The target was a DUF3791 domain-containing protein from the FCB group.

Target sequence: MDKYRIPYLNMIVRKFAERYSLTLQNAFEYLLKFGGMKYLIDFYEIEHTLPIEDTLDELAATCCDAGGSIK

Starting nanobody, numbered sequentially along the chain: QVQLVESGGGLVQVGGSLRLSCVVSGSIFDTSIVGWYRQAPGKRREMVADINSTGAIRYAGSVKGRFTISRDNAKKTSYLQMNNVKPEDTGVYYCRLRLSGNYWGQGTQVTVSS

Backbone model:
């Protein structure tokens, strides 16, 4: 794991928690359960260059497609 | 200006195969995430598959093992190989480029007949 990916993932989890009014733990568990973390890891190369709001939109859609309730 | 053109849609029998193509103009293909989405009548548009610039791939659970996404950066083209198609695969298939925005094609109809 390179020195930039871990801070990026942590920042996105924090922003997701803020946007959807979740605790950090609940946001992390939700993203892990419904495929959001896997998406961020696999697509880091592009996503870290995009506006945060656009990445959060994609994460909500990704998780919703996998059965999550947050839209 | 980015343009995406899907092709290869049509009528296919249950259990058959079809290959869709998405040709991109405008020189932003190589660094994008290319995706395929579909929309059936009365349903929301849903993700089918994504592929990034280094070849990492994501599939919807409903198509995993049956569909294969690929990309050819030299031809600026993405392919969706649809095998063992089912009636629920019927719909309009769209390609998407994700970069600093989302770019969509006009769609190609796939109809699975029994």
């Amino acid at each position: 794991m390179d020195k930039y990916r871990i801070p990026y993932l942590n920042m996105i989890v924090r922003k997701f928690a803020e946007r959807y009014s979740l605790t950090l733990q609940n946001a992390f568990e939700y993203l892990l359960k419904f495929g959001g973390m896997k998406y961020l890891i696999d697509f880091y190369e592009i996503e870290h260059t995009l506006p945060i709001e656009d990445t959060l939109d994609e994460l909500a859609a990704t998780c919703c497609d996998a059965g999550g309730s947050i839209k | 200006q980015v343009q995406l053109v899907e092709s290869g849609g049509g009528l296919v029998q249950v259990g058959g195969s079809l290959r869709l193509s998405c040709v991109v103009s405008g020189s932003i293909f190589d660094t994008s995430i290319v995706g395929w989405y579909r929309q059936a009548p009365g349903k929301r548009r849903e993700m089918v598959a994504d592929i990034n610039s280094t070849g990492a791939i994501r599939y919807a659970g409903s198509v995993k093992g049956r569909f294969t996404i690929s990309r050819d950066n030299a031809k600026k083209t993405s392919y969706l190989q649809m095998n063992n198609v089912k009636p629920e695969d019927t719909g309009v298939y769209y390609c998407r480029l994700r970069l600093s925005g989302n770019y969509w094609g006009q769609g190609t109809q796939v109809t699975v007949s029994s």

All structures and binding outcomes described here were computed, and none rests on an experimental measurement.

The first design changed L to A at position 99 of the binder and far outperformed the starting nanobody in silico. The starting nanobody had no reliable placement on the target, whereas the mutant docked with A99, in CDR3, just grazing target L50. Because alanine contributed so little contact, the gain may have come from removing an obstructive leucine. This design became the template, the basis for further mutations.

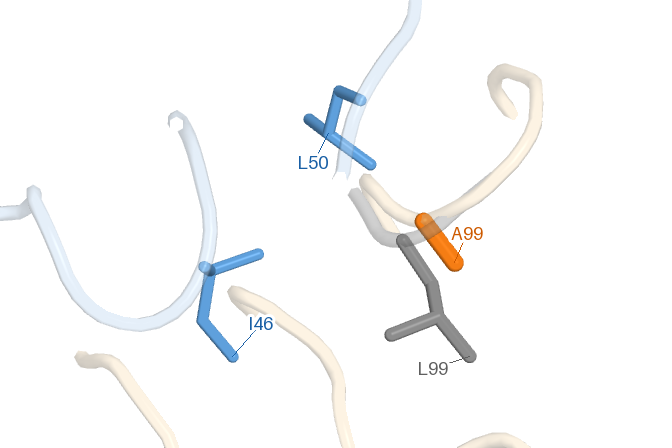
L to A at position 99 beside target I46 and L50, with the old side chain in gray, the new one in orange and target residues in blue. Dashes in these pictures mark polar contacts in a single prediction; the description keeps to bonds found in a majority of the models.

Combining D to T at position 50 with G to S at position 101 was predicted to diminish binding greatly. In the template, binder D50 in CDR2 lay against target F43, close to the like charge of target E58, while G101 in CDR3 made no lasting contact. The double mutant could not be placed reliably, and this comparison alone did not show which mutation was responsible.

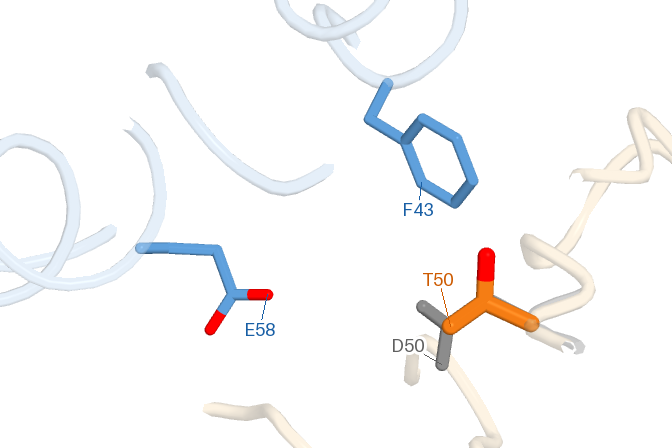
D to T at position 50, with target F43 and E58.

Mutation of I to Y at position 51 gave a much poorer predicted binder. This CDR2 residue only brushed target F43 in either form, so the contacts did not explain the loss. The position usually faces the nanobody core, where a tyrosine might distort the loop.

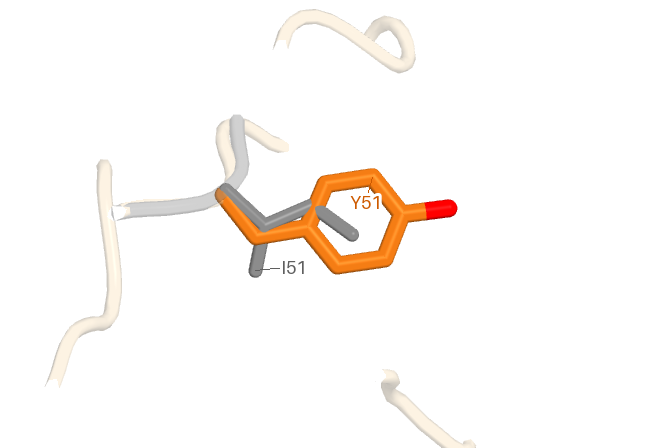
I to Y at position 51, with no target residue near enough to draw.

With G to Y at position 101, the design underperformed the template in silico. Neither residue engaged the target steadily. The ring thus added nothing evident to the interface, and the cause of the decline was unclear.

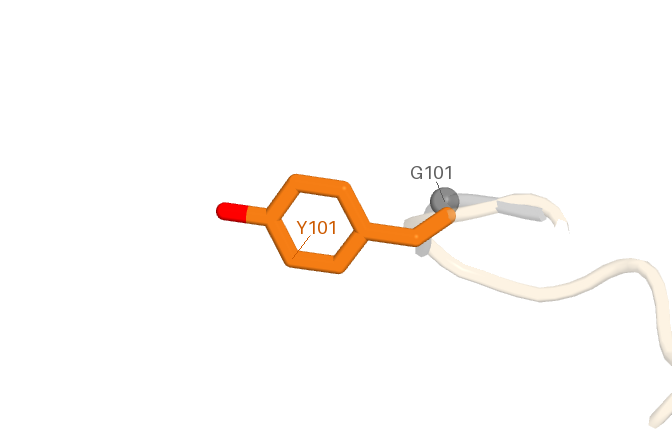
G to Y at position 101, with no target residue within drawing range.

A design carrying D to E at position 50 was expected to be a far weaker binder. Like aspartate, glutamate rested on target F43 near target E58, but the salt bridge between binder R58 and target E58 disappeared. The longer acidic side chain may have disturbed that pairing, even though the charge was unchanged.

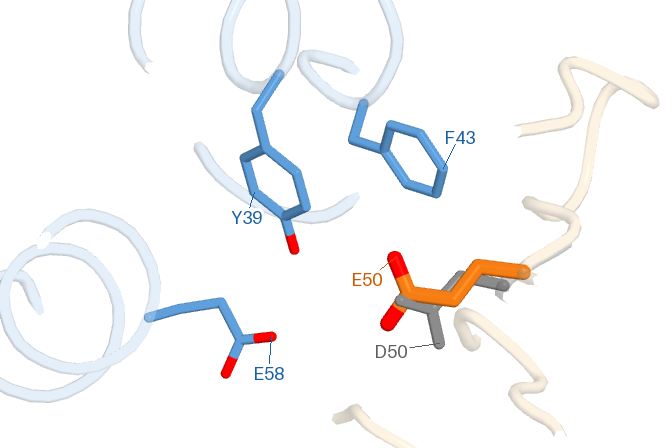
D to E at position 50, with target Y39, F43 and E58.

Changing I to E at position 33 was predicted to diminish binding sharply. Binder I33, in CDR1, had nestled against target F43 and I46, and the mutant had no dependable binding mode. Burying a carboxylate against these hydrophobic side chains was probably costly.

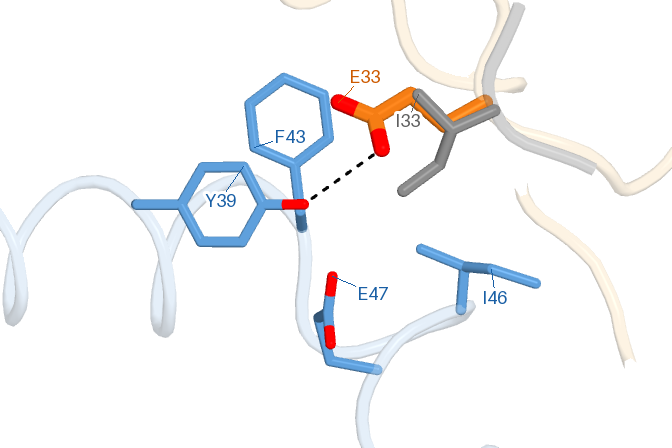
I to E at position 33, with target Y39, F43, I46 and E47.

On its own, D to T at position 50 underperformed by a wide margin in silico. The template's contact with target F43 gave way to a complex of uncertain geometry. This mutation was therefore enough to account for the earlier double mutant's result, although the effect of serine at position 101 remained unknown. Removing a negative charge near target E58 might have seemed helpful, but aspartate may have served to position nearby binder arginines.

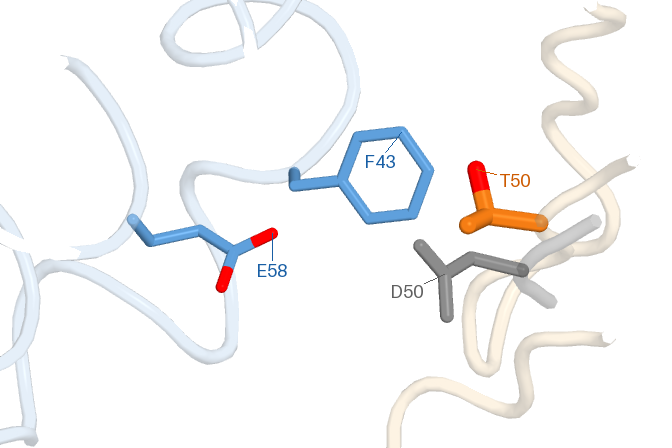
D to T at position 50 as a single mutation, with target F43 and E58.

The mutation N to L at position 52 produced a poorer predicted binder. Asparagine at this CDR2 site touched target F43, and leucine kept that contact while also reaching target I46. The added hydrophobic contact offered no explanation for the decline, and the template still carried only A99 as a mutation.

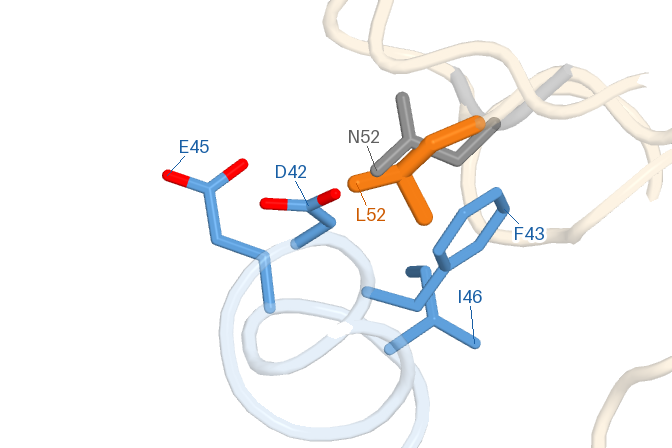
N to L at position 52, with target D42, F43, E45 and I46.

Together, N to Y at position 52 and I to Y at position 57 were predicted to boost binding. Binder Y52 extended beyond target F43 to E45 and I46, while position 57 only skimmed F43 before and after. Elsewhere, binder R98 stopped packing against target L50. The broader footprint of Y52 was one possible reason for the gain, but the effects of the mutations were not separated. Both were carried into the new template.

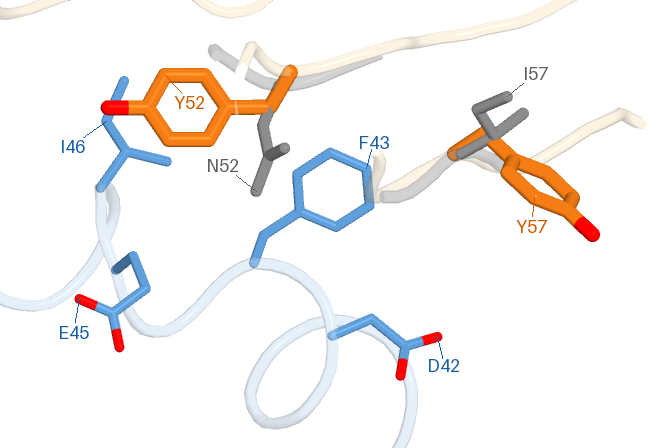
N to Y at position 52 and I to Y at position 57, with target D42, F43, E45 and I46.

Pairing R to G at position 96 with S to A at position 100 yielded a design expected to be a much weaker binder. In CDR3, R96 had formed a salt bridge with target E58, whereas S100 had made only glancing contact with target L50, P51 and D54. The mutant lacked a credible docked arrangement. Loss of the salt bridge was the likelier cause, though this was not isolated.

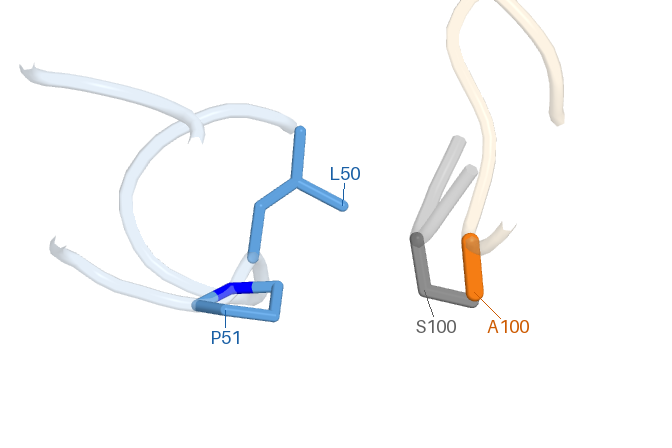
S to A at position 100, overlaid on the template's pose, with target L50 and P51.

The design with T to P at position 31 heavily underperformed in silico. Proline pressed against target I46, which the CDR1 threonine had scarcely reached. However, binder T54 lost its contact with target E45, and binder R44 lost its salt bridge to target D65 and came near the like charge of target K71. A stiffer loop may have shifted the whole nanobody, outweighing the local gain.

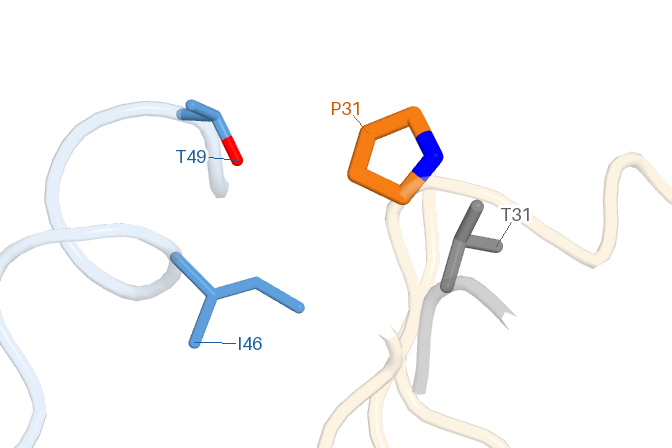
T to P at position 31, with target I46 and T49.

Reverting Y to N at position 52 while changing A to I at position 56 was predicted to diminish binding. Binder N52 kept target F43 but gave up E45 and I46, and position 56 switched from target F43 to D42. Binder T54 also left target E45, while binder R98 regained target L50. Reduced CDR2 coverage of this patch might have mattered, but the loss could not be assigned to either mutation.

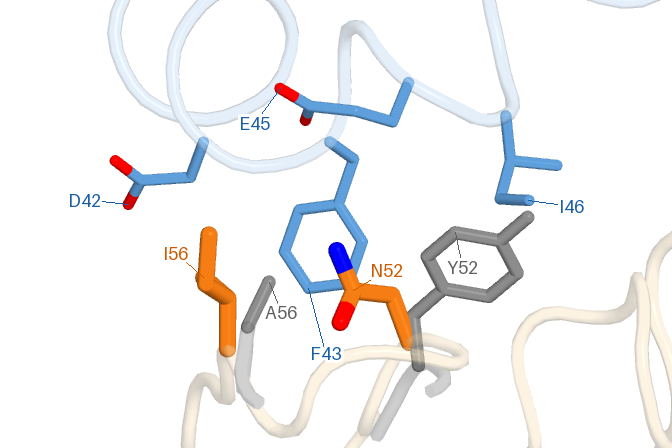
Y to N at position 52 and A to I at position 56, with target D42, F43, E45 and I46.

Mutating R to I at position 58 made a far poorer predicted binder. Binder R58, in CDR2, had lain along target Y39 and F43, formed a salt bridge with target E58 and hydrogen-bonded to target T62. With isoleucine, no convincing complex emerged, presumably because a short nonpolar side chain could supply neither the reach nor the polar bonds of arginine.

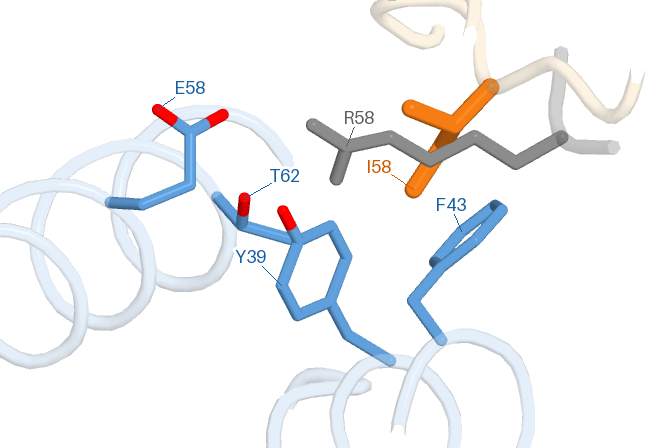
R to I at binder position 58, with target Y39, F43, E58 and T62.

After mutation of I to M at position 33, predicted binding was essentially unchanged. Methionine retained target F43 and exchanged target I46 for Y39. Binder R98 picked up target L50 and binder G101 gained a backbone hydrogen bond to target D54, while binder D50 came away from F43. These changes appeared to balance, suggesting that the site tolerated another hydrophobic residue. The template kept I33.

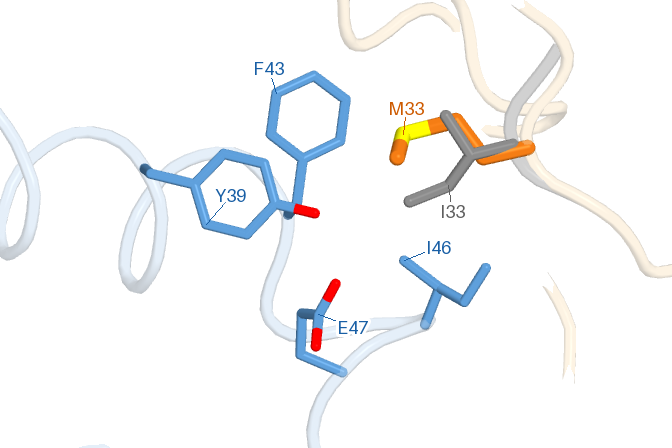
I to M at position 33, with target Y39, F43, I46 and E47.

The design bearing Y to A at position 52 outperformed the template in silico and replaced it. Alanine maintained contact with target F43 but not with E45 or I46, and binder R98 gained a hydrogen bond to target Y39. The small side chain may have let the nanobody settle more favorably. The wider footprint of Y52 was evidently dispensable, which cast doubt on it as the source of the earlier gain.

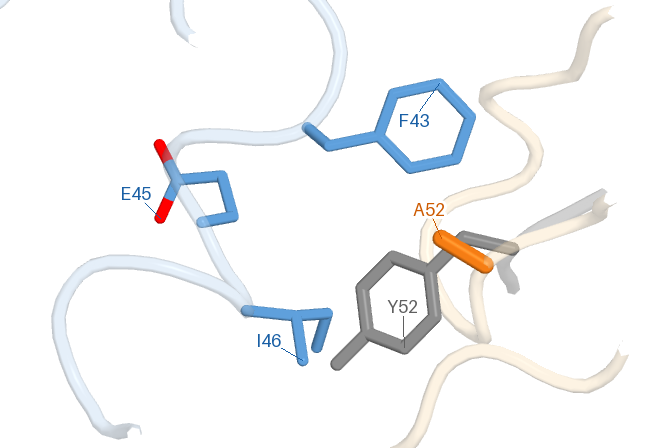
Y to A at position 52, with target F43, E45 and I46.

With R to Y at position 98 and A to V at position 99, the nanobody was expected to be a far weaker binder. Binder R98 had formed salt bridges with target E47 and E58, packed against the latter, and hydrogen-bonded to target Y39 and the backbone of D54. Binder A99 had merely grazed target L50. The mutant had no well-defined orientation on the target, which could reflect the lost arginine network, renewed bulk at position 99, or both.

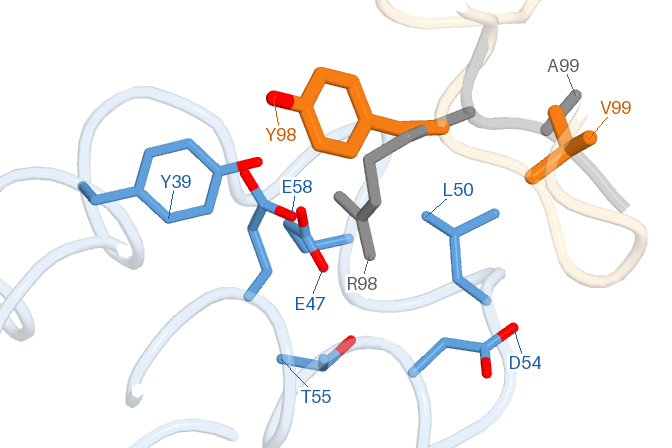
R to Y at position 98 and A to V at position 99, overlaid on the template's pose, with target Y39, E47, L50, D54, T55 and E58.

A design with S to G at position 100 performed on a par with the template in silico. Serine lightly touched target L50, and glycine lightly touched L50 and P51, suggesting that the hydroxyl contributed little. The template kept S100.

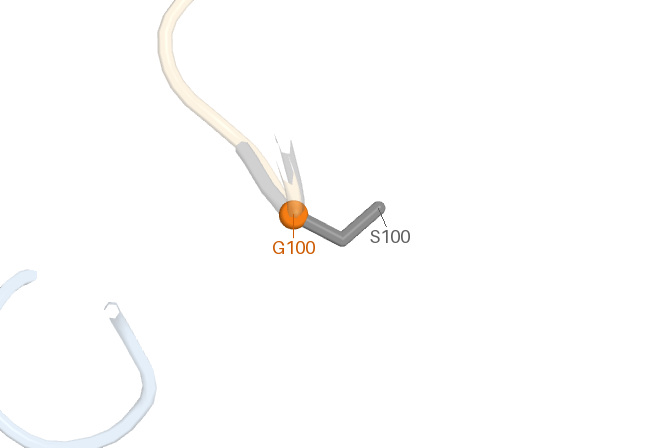
S to G at position 100, with no target residue close enough to show.

The best design overall combined N to A at position 52, I to Y at position 57 and L to A at position 99. It was a far better predicted binder than the starting nanobody, and its interface was modelled with confidence.

Final sequence: QVQLVESGGGLVQVGGSLRLSCVVSGSIFDTSIVGWYRQAPGKRREMVADIASTGAYRYAGSVKGRFTISRDNAKKTSYLQMNNVKPEDTGVYYCRLRASGNYWGQGTQVTVSS

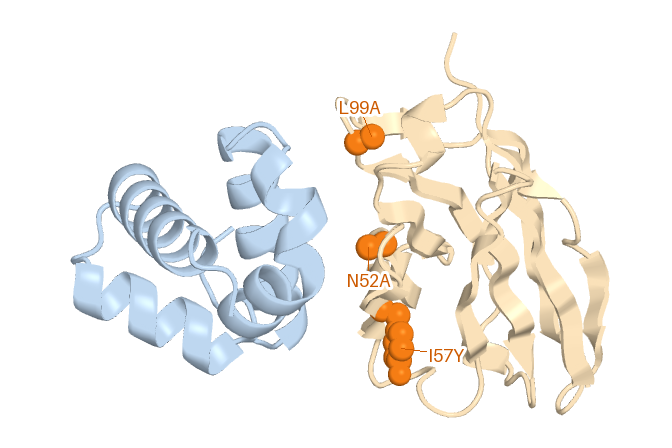
The final complex, with the target in pale blue, the binder in pale orange and side chains that differ from the start as orange spheres.

For this target, the predictions favored a binder that met acidic helical residues with arginines and covered the hydrophobic patch at F43 and I46. Binder R58, R96 and R98 converged on target E58, joined by a hydrogen bond from framework Y37, while binder R98 also paired with target E47 and framework R44 with target D65. Around target F43, the preferred binder residues were a hydrophobic I or M at position 33, aspartate rather than T or E at position 50, and a small alanine at position 52, with T54 resting against target E45. Alanine was also favored at position 99, whereas the separate contribution of Y57 was unresolved. The predictions argued against replacing the arginines that met target E58, placing an acid at position 33 or proline at position 31, and introducing tyrosine at position 51 or 101.